Side-chain replacements in a nanobody designed against the archaeal UPF0248 protein CBNPKNJC_00002

Target sequence: MKVREILNKVKWDERMDSDQLEVVYLHRGAPDDLKKIYGREIVNIGTSFLSLKAEGAEIPYHRIVKILYEGEVLFERKK

Starting nanobody (VHH) sequence: EVQLVESGGGLVQAGGSLRLSCVASGIDRISALMAWYRQPPGNERDWVATISATRTKYADSVKGRFTVSRDNAKNTLYLQMNSLEPEDTATYYCWDYGRVIWGQGTLVTVSS

Modelled complex:
Amino acid sequence: MKVREILNKVKWDERMDSDQLEVVYLHRGAPDDLKKIYGREIVNIGTSFLSLKAEGAEIPYHRIVKILYEGEVLFERKK
Amino acid sequence: EVQLVESGGGLVQAGGSLRLSCVASGIDRISALMAWYRQPPGNERDWVATISATRTKYADSVKGRFTVSRDNAKNTLYLQMNSLEPEDTATYYCWDYGRVIWGQGTLVTVSS
Repeated sequence: MKVREILNKVKWDERMDSDQLEVVYLHRGAPDDLKKIYGREIVNIGTSFLSLKAEGAEIPYHRIVKILYEGEVLFERKK
Repeated sequence: EVQLVESGGGLVQAGGSLRLSCVASGIDRISALMAWYRQPPGNERDWVATISATRTKYADSVKGRFTVSRDNAKNTLYLQMNSLEPEDTATYYCWDYGRVIWGQGTLVTVSS
């Protein structure tokens, strides 16, 4: 799974700045149905979903539409 | 199909220099976040250098001797290696963080 592999390679690498890792995902009700979080908000990169510091917040990988590092796109889901 | 192909490796004497290239095909642009790794004979791949949009970072063992750079117009990542030592002997791989792919590697042999 490319999204999971990218997140693992960047989030847990101490050479990377987790404040510069951005994840954009589908979230109904948010502006344009998109919500953004930063790498520092990630507490676990599980088999099926991404776990966030916010209580009970989990994001399935298929809802992730874009990953950026330092404002540059690393991954963008087609359609 | 997206592919990364390294070149520029070879046999060089200690103290010498080599310039490695990593050319991407099948895509318009390499990812903003790219890296060089190397695998010494019989060992695991070790990180060498990372280049992002704003920064470069280097393993302590290569700082001051190696320089990573890129030419986005040519979809090419470079590694300039100076003051080579026998301990730099390895197969060198480029890594694209966004596409999650490795190159096929180019062998560098540094003789004493």

The site on the target comprises helical residues (K2, E5, I6, K9, V10, Q20), strand residues (Y69, E72, V73, L74) and loop residues (D13, R15, M16, E70), so it mixes nonpolar surface with charged groups. In the starting binder, CDR1 faces the strands and M16, CDR2 lies mainly against E70, and CDR3 covers the helical side, while framework residue W47 rests on target R15. Numbering is sequential along each chain and follows no antibody scheme.

All structures and effects come from computation, and none from experiment. Each mutant is made from, and compared with, the best design at that point, called the parent sequence.

1. Versus the parent sequence, the mutant with R to L at position 55 and V to I at position 100 is predicted to bind far worse. In the parent, binder R55 only grazes target E70, and V100 sits against target E5 and I6. The mutant cannot be placed reliably on the target. Crowding at the helix or loss of a positive charge near E70 could be responsible.

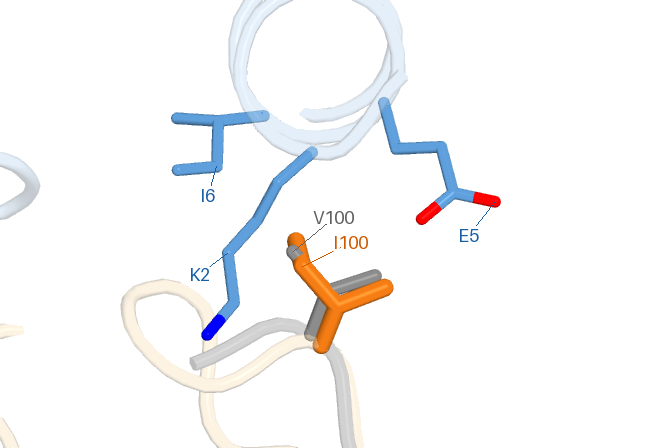
V to I at position 100, with the old side chain in gray, the new one in orange, and target K2, E5 and I6 in blue. Only one of the repeated predictions is pictured each time, with dashes for its possible hydrogen bonds; the text follows the consensus of the predictions, so the two can differ.

2. With L to F at position 33 and S to R at position 52, the nanobody is expected to bind much more weakly than the parent sequence. Binder L33 lies on a hydrophobic patch formed by target M16, Y69 and L74, while S52 touches Y69 and hydrogen-bonds to E70. No dependable complex emerges for the mutant. Both new side chains are larger, which suggests a shortage of room.

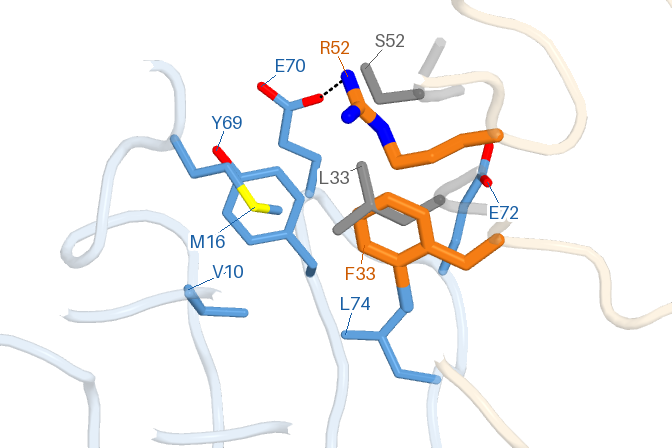
L to F at position 33 and S to R at position 52, with target M16, Y69, E70 and L74.

3. For K to E at position 57 with G to Y at position 98, the result is a large loss in predicted binding. Binder K57 hydrogen-bonds to the backbone of target R15, and G98 lightly brushes target I6 and L74. The mutant's placement is uncertain, but glutamate cannot donate a hydrogen bond as lysine does, and tyrosine adds bulk while restricting the loop backbone.

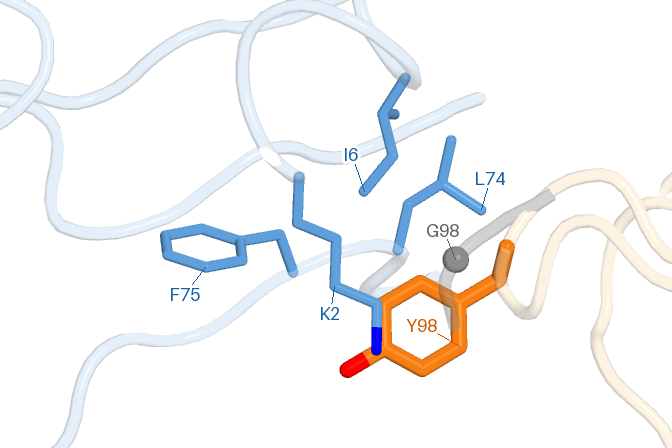
G to Y at position 98, with target K2, I6, L74 and F75.

4. The computed effect of L to E at position 33 with Y to I at position 97 is a large reduction in binding. In the parent, binder Y97 covers target K9, V10 and M16, and L33 shares the M16 contact. The new contacts cannot be established. A carboxylate is probably costly to bury on the hydrophobic patch, and isoleucine lacks the reach of the tyrosine ring.

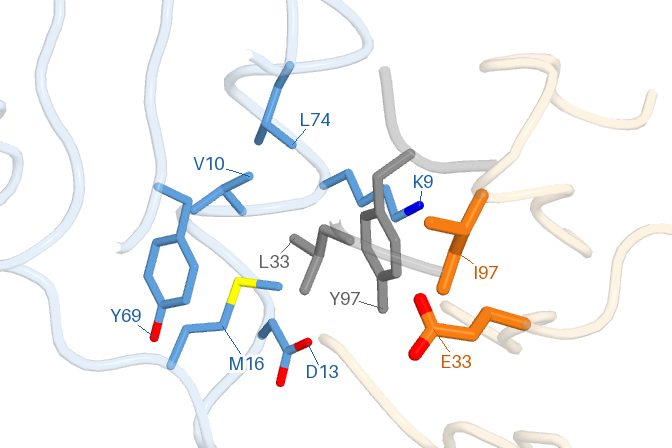
L to E at position 33 and Y to I at position 97, with target K9, V10, M16, Y69 and L74.

5. The mutant with L to S at position 33 and Y to W at position 97 is classified by prediction as strongly affinity-reducing. It yields no trustworthy bound arrangement. Serine would offer little nonpolar surface to target M16, Y69 and L74, and tryptophan may not fit where tyrosine meets target K9 and V10.

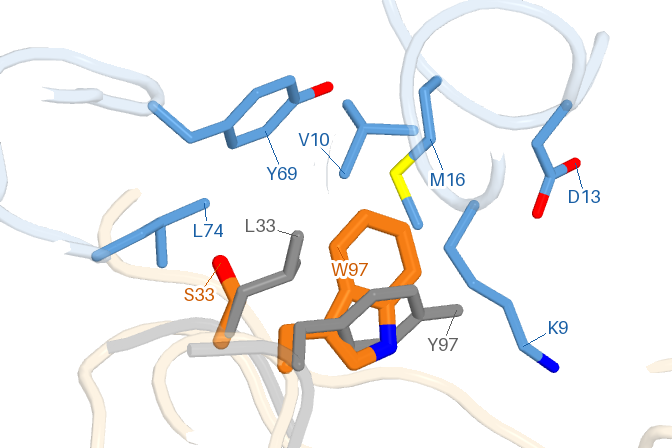
L to S at position 33 and Y to W at position 97, overlaid on the parent's pose, with target K9, V10, M16, Y69 and L74.

6. Compared with the parent sequence, the mutant with S to N at position 31 and R to S at position 99 is modelled as binding far worse. Binder S31 has no persistent contact with the target, and R99 only skims target K2. The mutant has no well-defined position on the target, and these sparse contacts do not explain the loss.

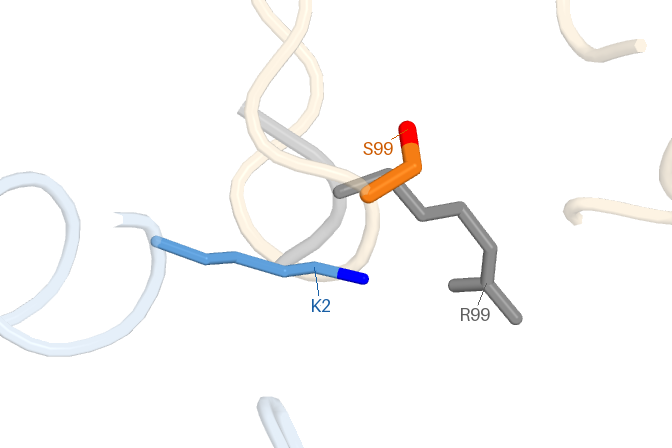
R to S at position 99, with target K2.

7. With A to F at position 32 and T to R at position 54, the nanobody is predicted to bind more strongly than the parent sequence. Binder A32 touches only target E72, whereas F32 spreads across Y69, E72, V73 and L74. Binder R54 keeps the backbone hydrogen bond and packing with target E70 but loses threonine's additional hydrogen bond, and binder A53 leaves E72. Wider coverage of the strands by the ring is a plausible source of the gain, although arginine's charge near E70 may also help. Both replacements are carried forward.

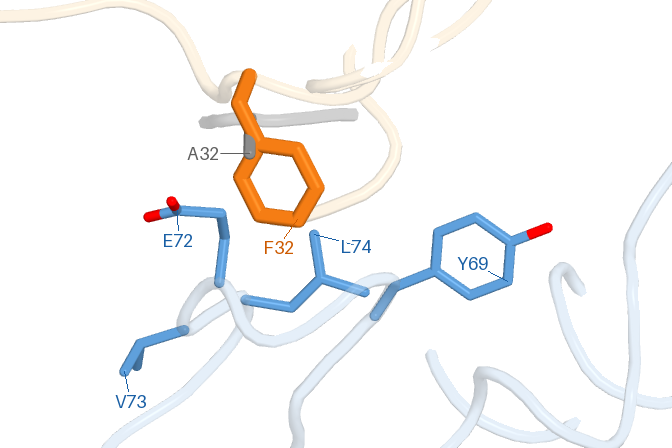
A to F at position 32, with target Y69, E72, V73 and L74.

8. For F to L at position 32 with R to S at position 99, the result is a loss in computed binding. Binder L32 retains only target E72, giving up Y69, V73 and L74, while position 99 stays in marginal contact with target K2. This supports a role for the broad aromatic face, though a cost from serine 99, also present in mutant 6, cannot be excluded.

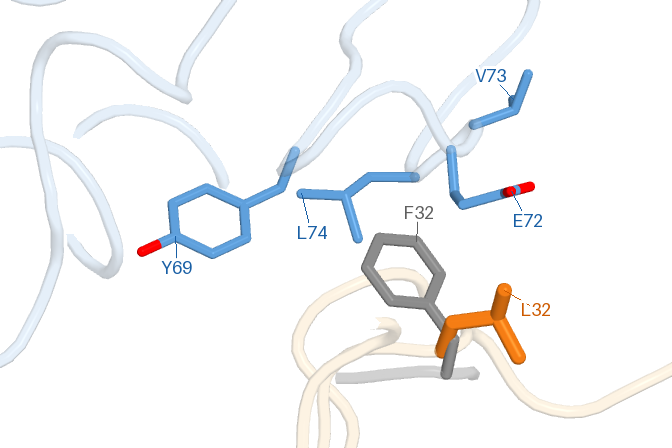
F to L at position 32, with target Y69, E72, V73 and L74.

9. The predicted effect of S to T at position 52 with R to H at position 99 is an improvement in binding. In this parent, binder S52 only hydrogen-bonds to target E70. T52 preserves that bond and also leans on target Y69, presumably through its extra methyl group. H99, like arginine, scarcely reaches target K2, so the visible change is at position 52, although the two effects are not separated. Both replacements enter the parent sequence.

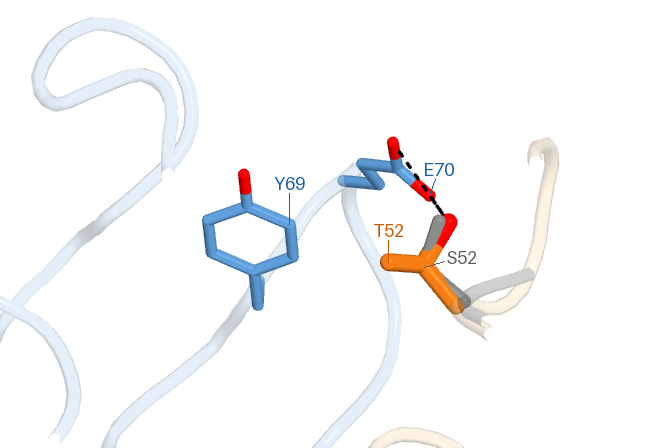
S to T at position 52, with target Y69 and E70.

10. The mutant with S to G at position 31 and L to Y at position 33 is computed to be strongly affinity-reducing. In the parent, binder S31 just brushes target L74, and L33 occupies the M16, Y69 and L74 patch. No reliable complex is obtained. Tyrosine may be too large or polar for that patch, and glycine may loosen CDR1.

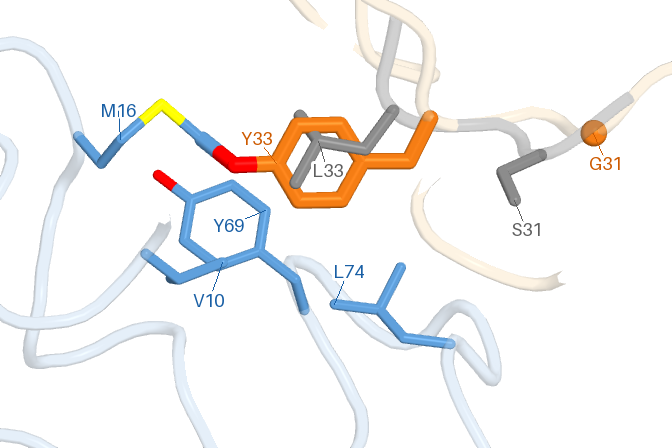
S to G at position 31 and L to Y at position 33, with target V10, M16, Y69 and L74.

11. Versus the parent sequence, the mutant with R to K at position 54 and V to P at position 100 is expected to bind worse. Binder K54 keeps its own backbone hydrogen bond and packing with target E70 but lacks arginine's bond to the E70 backbone. P100 adds target K2 to the E5 and I6 contacts. Elsewhere, binder Y97 gains target L74 and binder T52 loses target Y69. The added packing apparently fails to offset the CDR2 losses or a backbone constraint from proline.

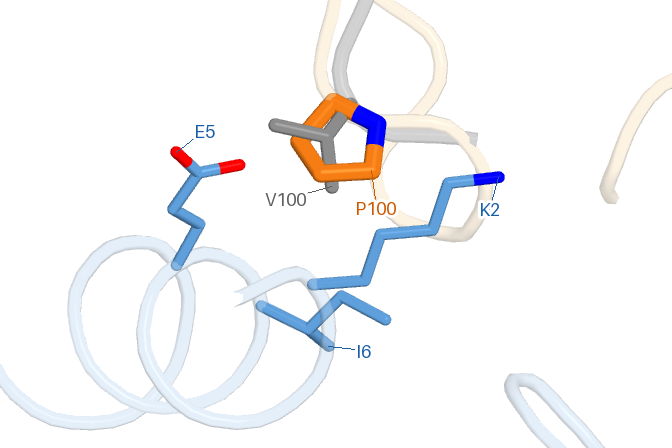
V to P at position 100, with target K2, E5 and I6.

12. With W to L at position 95 and V to A at position 100, the nanobody is predicted to bind much more strongly than the parent sequence. Binder L95 contacts target K9 as tryptophan does, and A100 keeps target E5 and I6 while adding K9. Both side chains shrink without losing a partner, which suggests that CDR3 settles more comfortably against the helix. Neither replacement is tested alone, and both are carried forward.

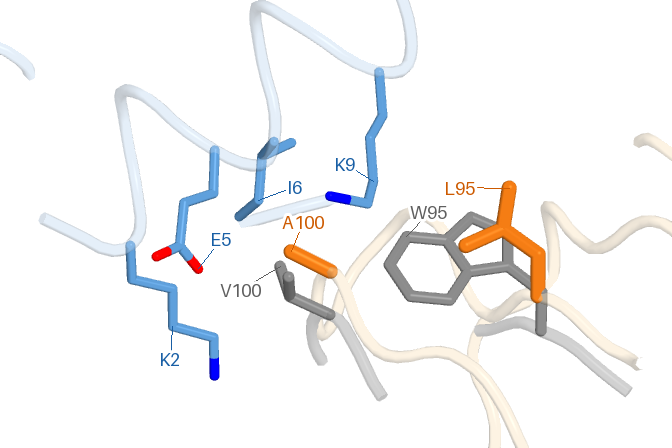
W to L at position 95 and V to A at position 100, with target K2, E5, I6 and K9.

13. For L to F at position 33 with A to Y at position 53, the result is a large loss in modelled binding. Binder F33 keeps target Y69 and L74 but exchanges M16 for V10. Y53 rests on target E72 and lacks alanine's backbone hydrogen bond to E70. Binder R54 also loses its backbone bond to E70, and binder Y97 loses M16, although T52 gains packing against E70. The two rings seem to displace CDR2 and disturb the packing around M16.

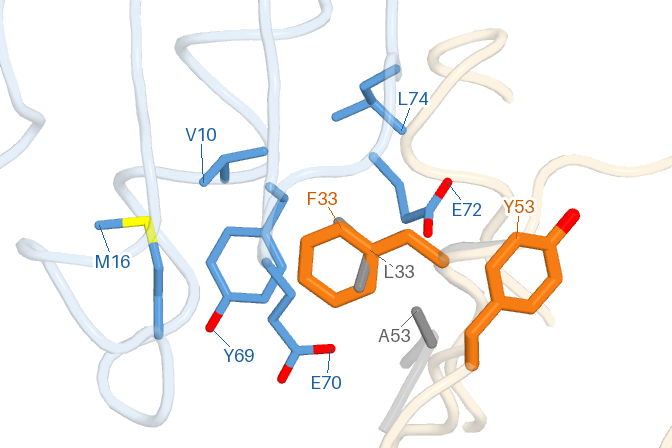
L to F at position 33 and A to Y at position 53, with target V10, M16, Y69, E70, E72 and L74.

14. The expected effect of T to Y at position 52 with Y to L at position 97 is a large reduction in binding. In this parent, binder Y97 hydrogen-bonds to target D13 besides covering K9, V10 and M16, and T52 engages target Y69 and E70. The mutant's binding geometry is unresolved. A leucine side chain cannot make the D13 bond, and tyrosine probably overfills position 52.

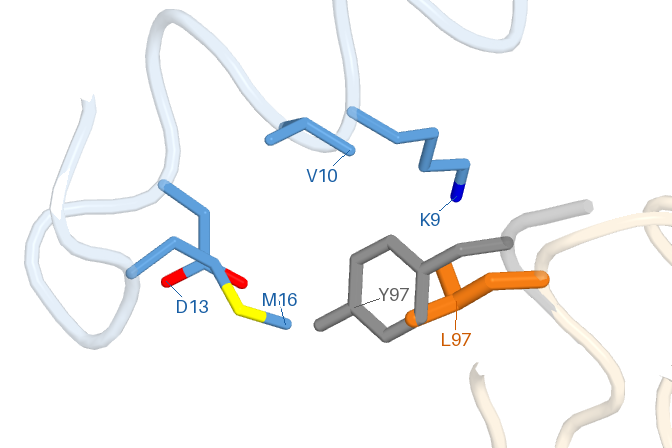
Y to L at position 97, with target K9, V10, D13 and M16.

15. The mutant with S to T at position 31 and Y to W at position 97 is predicted to be strongly affinity-reducing. It cannot be positioned with any certainty. Binder S31 hardly meets target L74, whereas Y97 is well engaged, making tryptophan the likelier cause. Its larger ring lacks the hydroxyl suited to target D13, although an effect of position 31 on loop shape remains possible.

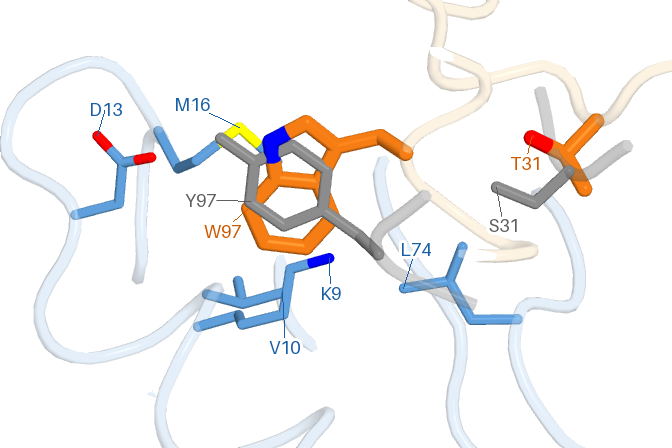
S to T at position 31 and Y to W at position 97, with target K9, V10, D13, M16 and L74.

16. Against the parent sequence, the mutant with A to S at position 53 and Y to V at position 97 is computed to bind far worse. Binder S53 hydrogen-bonds to target E72 in place of alanine's backbone bond to E70. V97 only grazes target I6, K9, V10 and L74, losing D13 and M16. Binder L33 and T52 both leave target Y69, binder Y37 shifts its hydrogen bond from target R15 to K9, and A100 gains target K2. Valine appears too short here, and serine may draw CDR2 out of position.

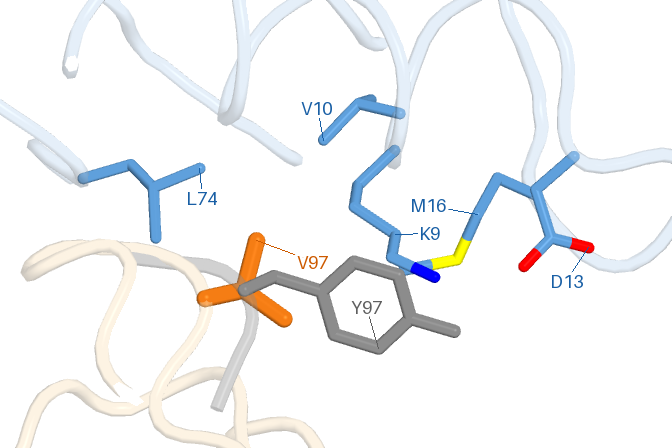
Y to V at position 97, with target K9, V10, D13, M16 and L74.

The best design overall is mutant 12, which is predicted to bind far better than the starting nanobody. It differs from the start at F32, T52, R54, L95, H99 and A100.

Final sequence: EVQLVESGGGLVQAGGSLRLSCVASGIDRISFLMAWYRQPPGNERDWVATITARRTKYADSVKGRFTVSRDNAKNTLYLQMNSLEPEDTATYYCLDYGHAIWGQGTLVTVSS

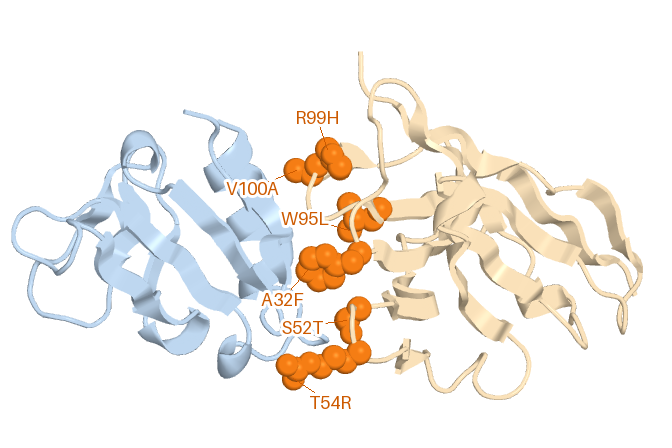
The final complex, with the target in pale blue, the binder in pale orange, and side chains that differ from the start as orange spheres.

Because all replacements come in pairs, preferences at single positions are inferences. Over the target's strands and M16, the predictions favor a broad aromatic side chain at binder position 32 beside leucine at 33. At target E70 they favor a small hydroxyl-bearing residue at 52, preferably threonine, followed by alanine at 53 and arginine at 54, whose backbones both hydrogen-bond to that glutamate. On the helical side they favor tyrosine at 97, which combines packing with a hydrogen bond to target D13, together with modest aliphatic side chains, leucine at 95 and alanine at 100. Binder Y37, W47 and K57 complete the interface around target R15.

The predictions disfavor aromatic, acidic or small polar residues at 33, bulky residues at 52 or 53, and aliphatic residues or tryptophan at 97. They also call for caution at 31, 55, 57 and 98, where every mutant tried fares far worse. Overall, they favor added bulk at position 32 over the strands, less bulk at 95 and 100 against the helix, and intact hydrogen bonds to target E70.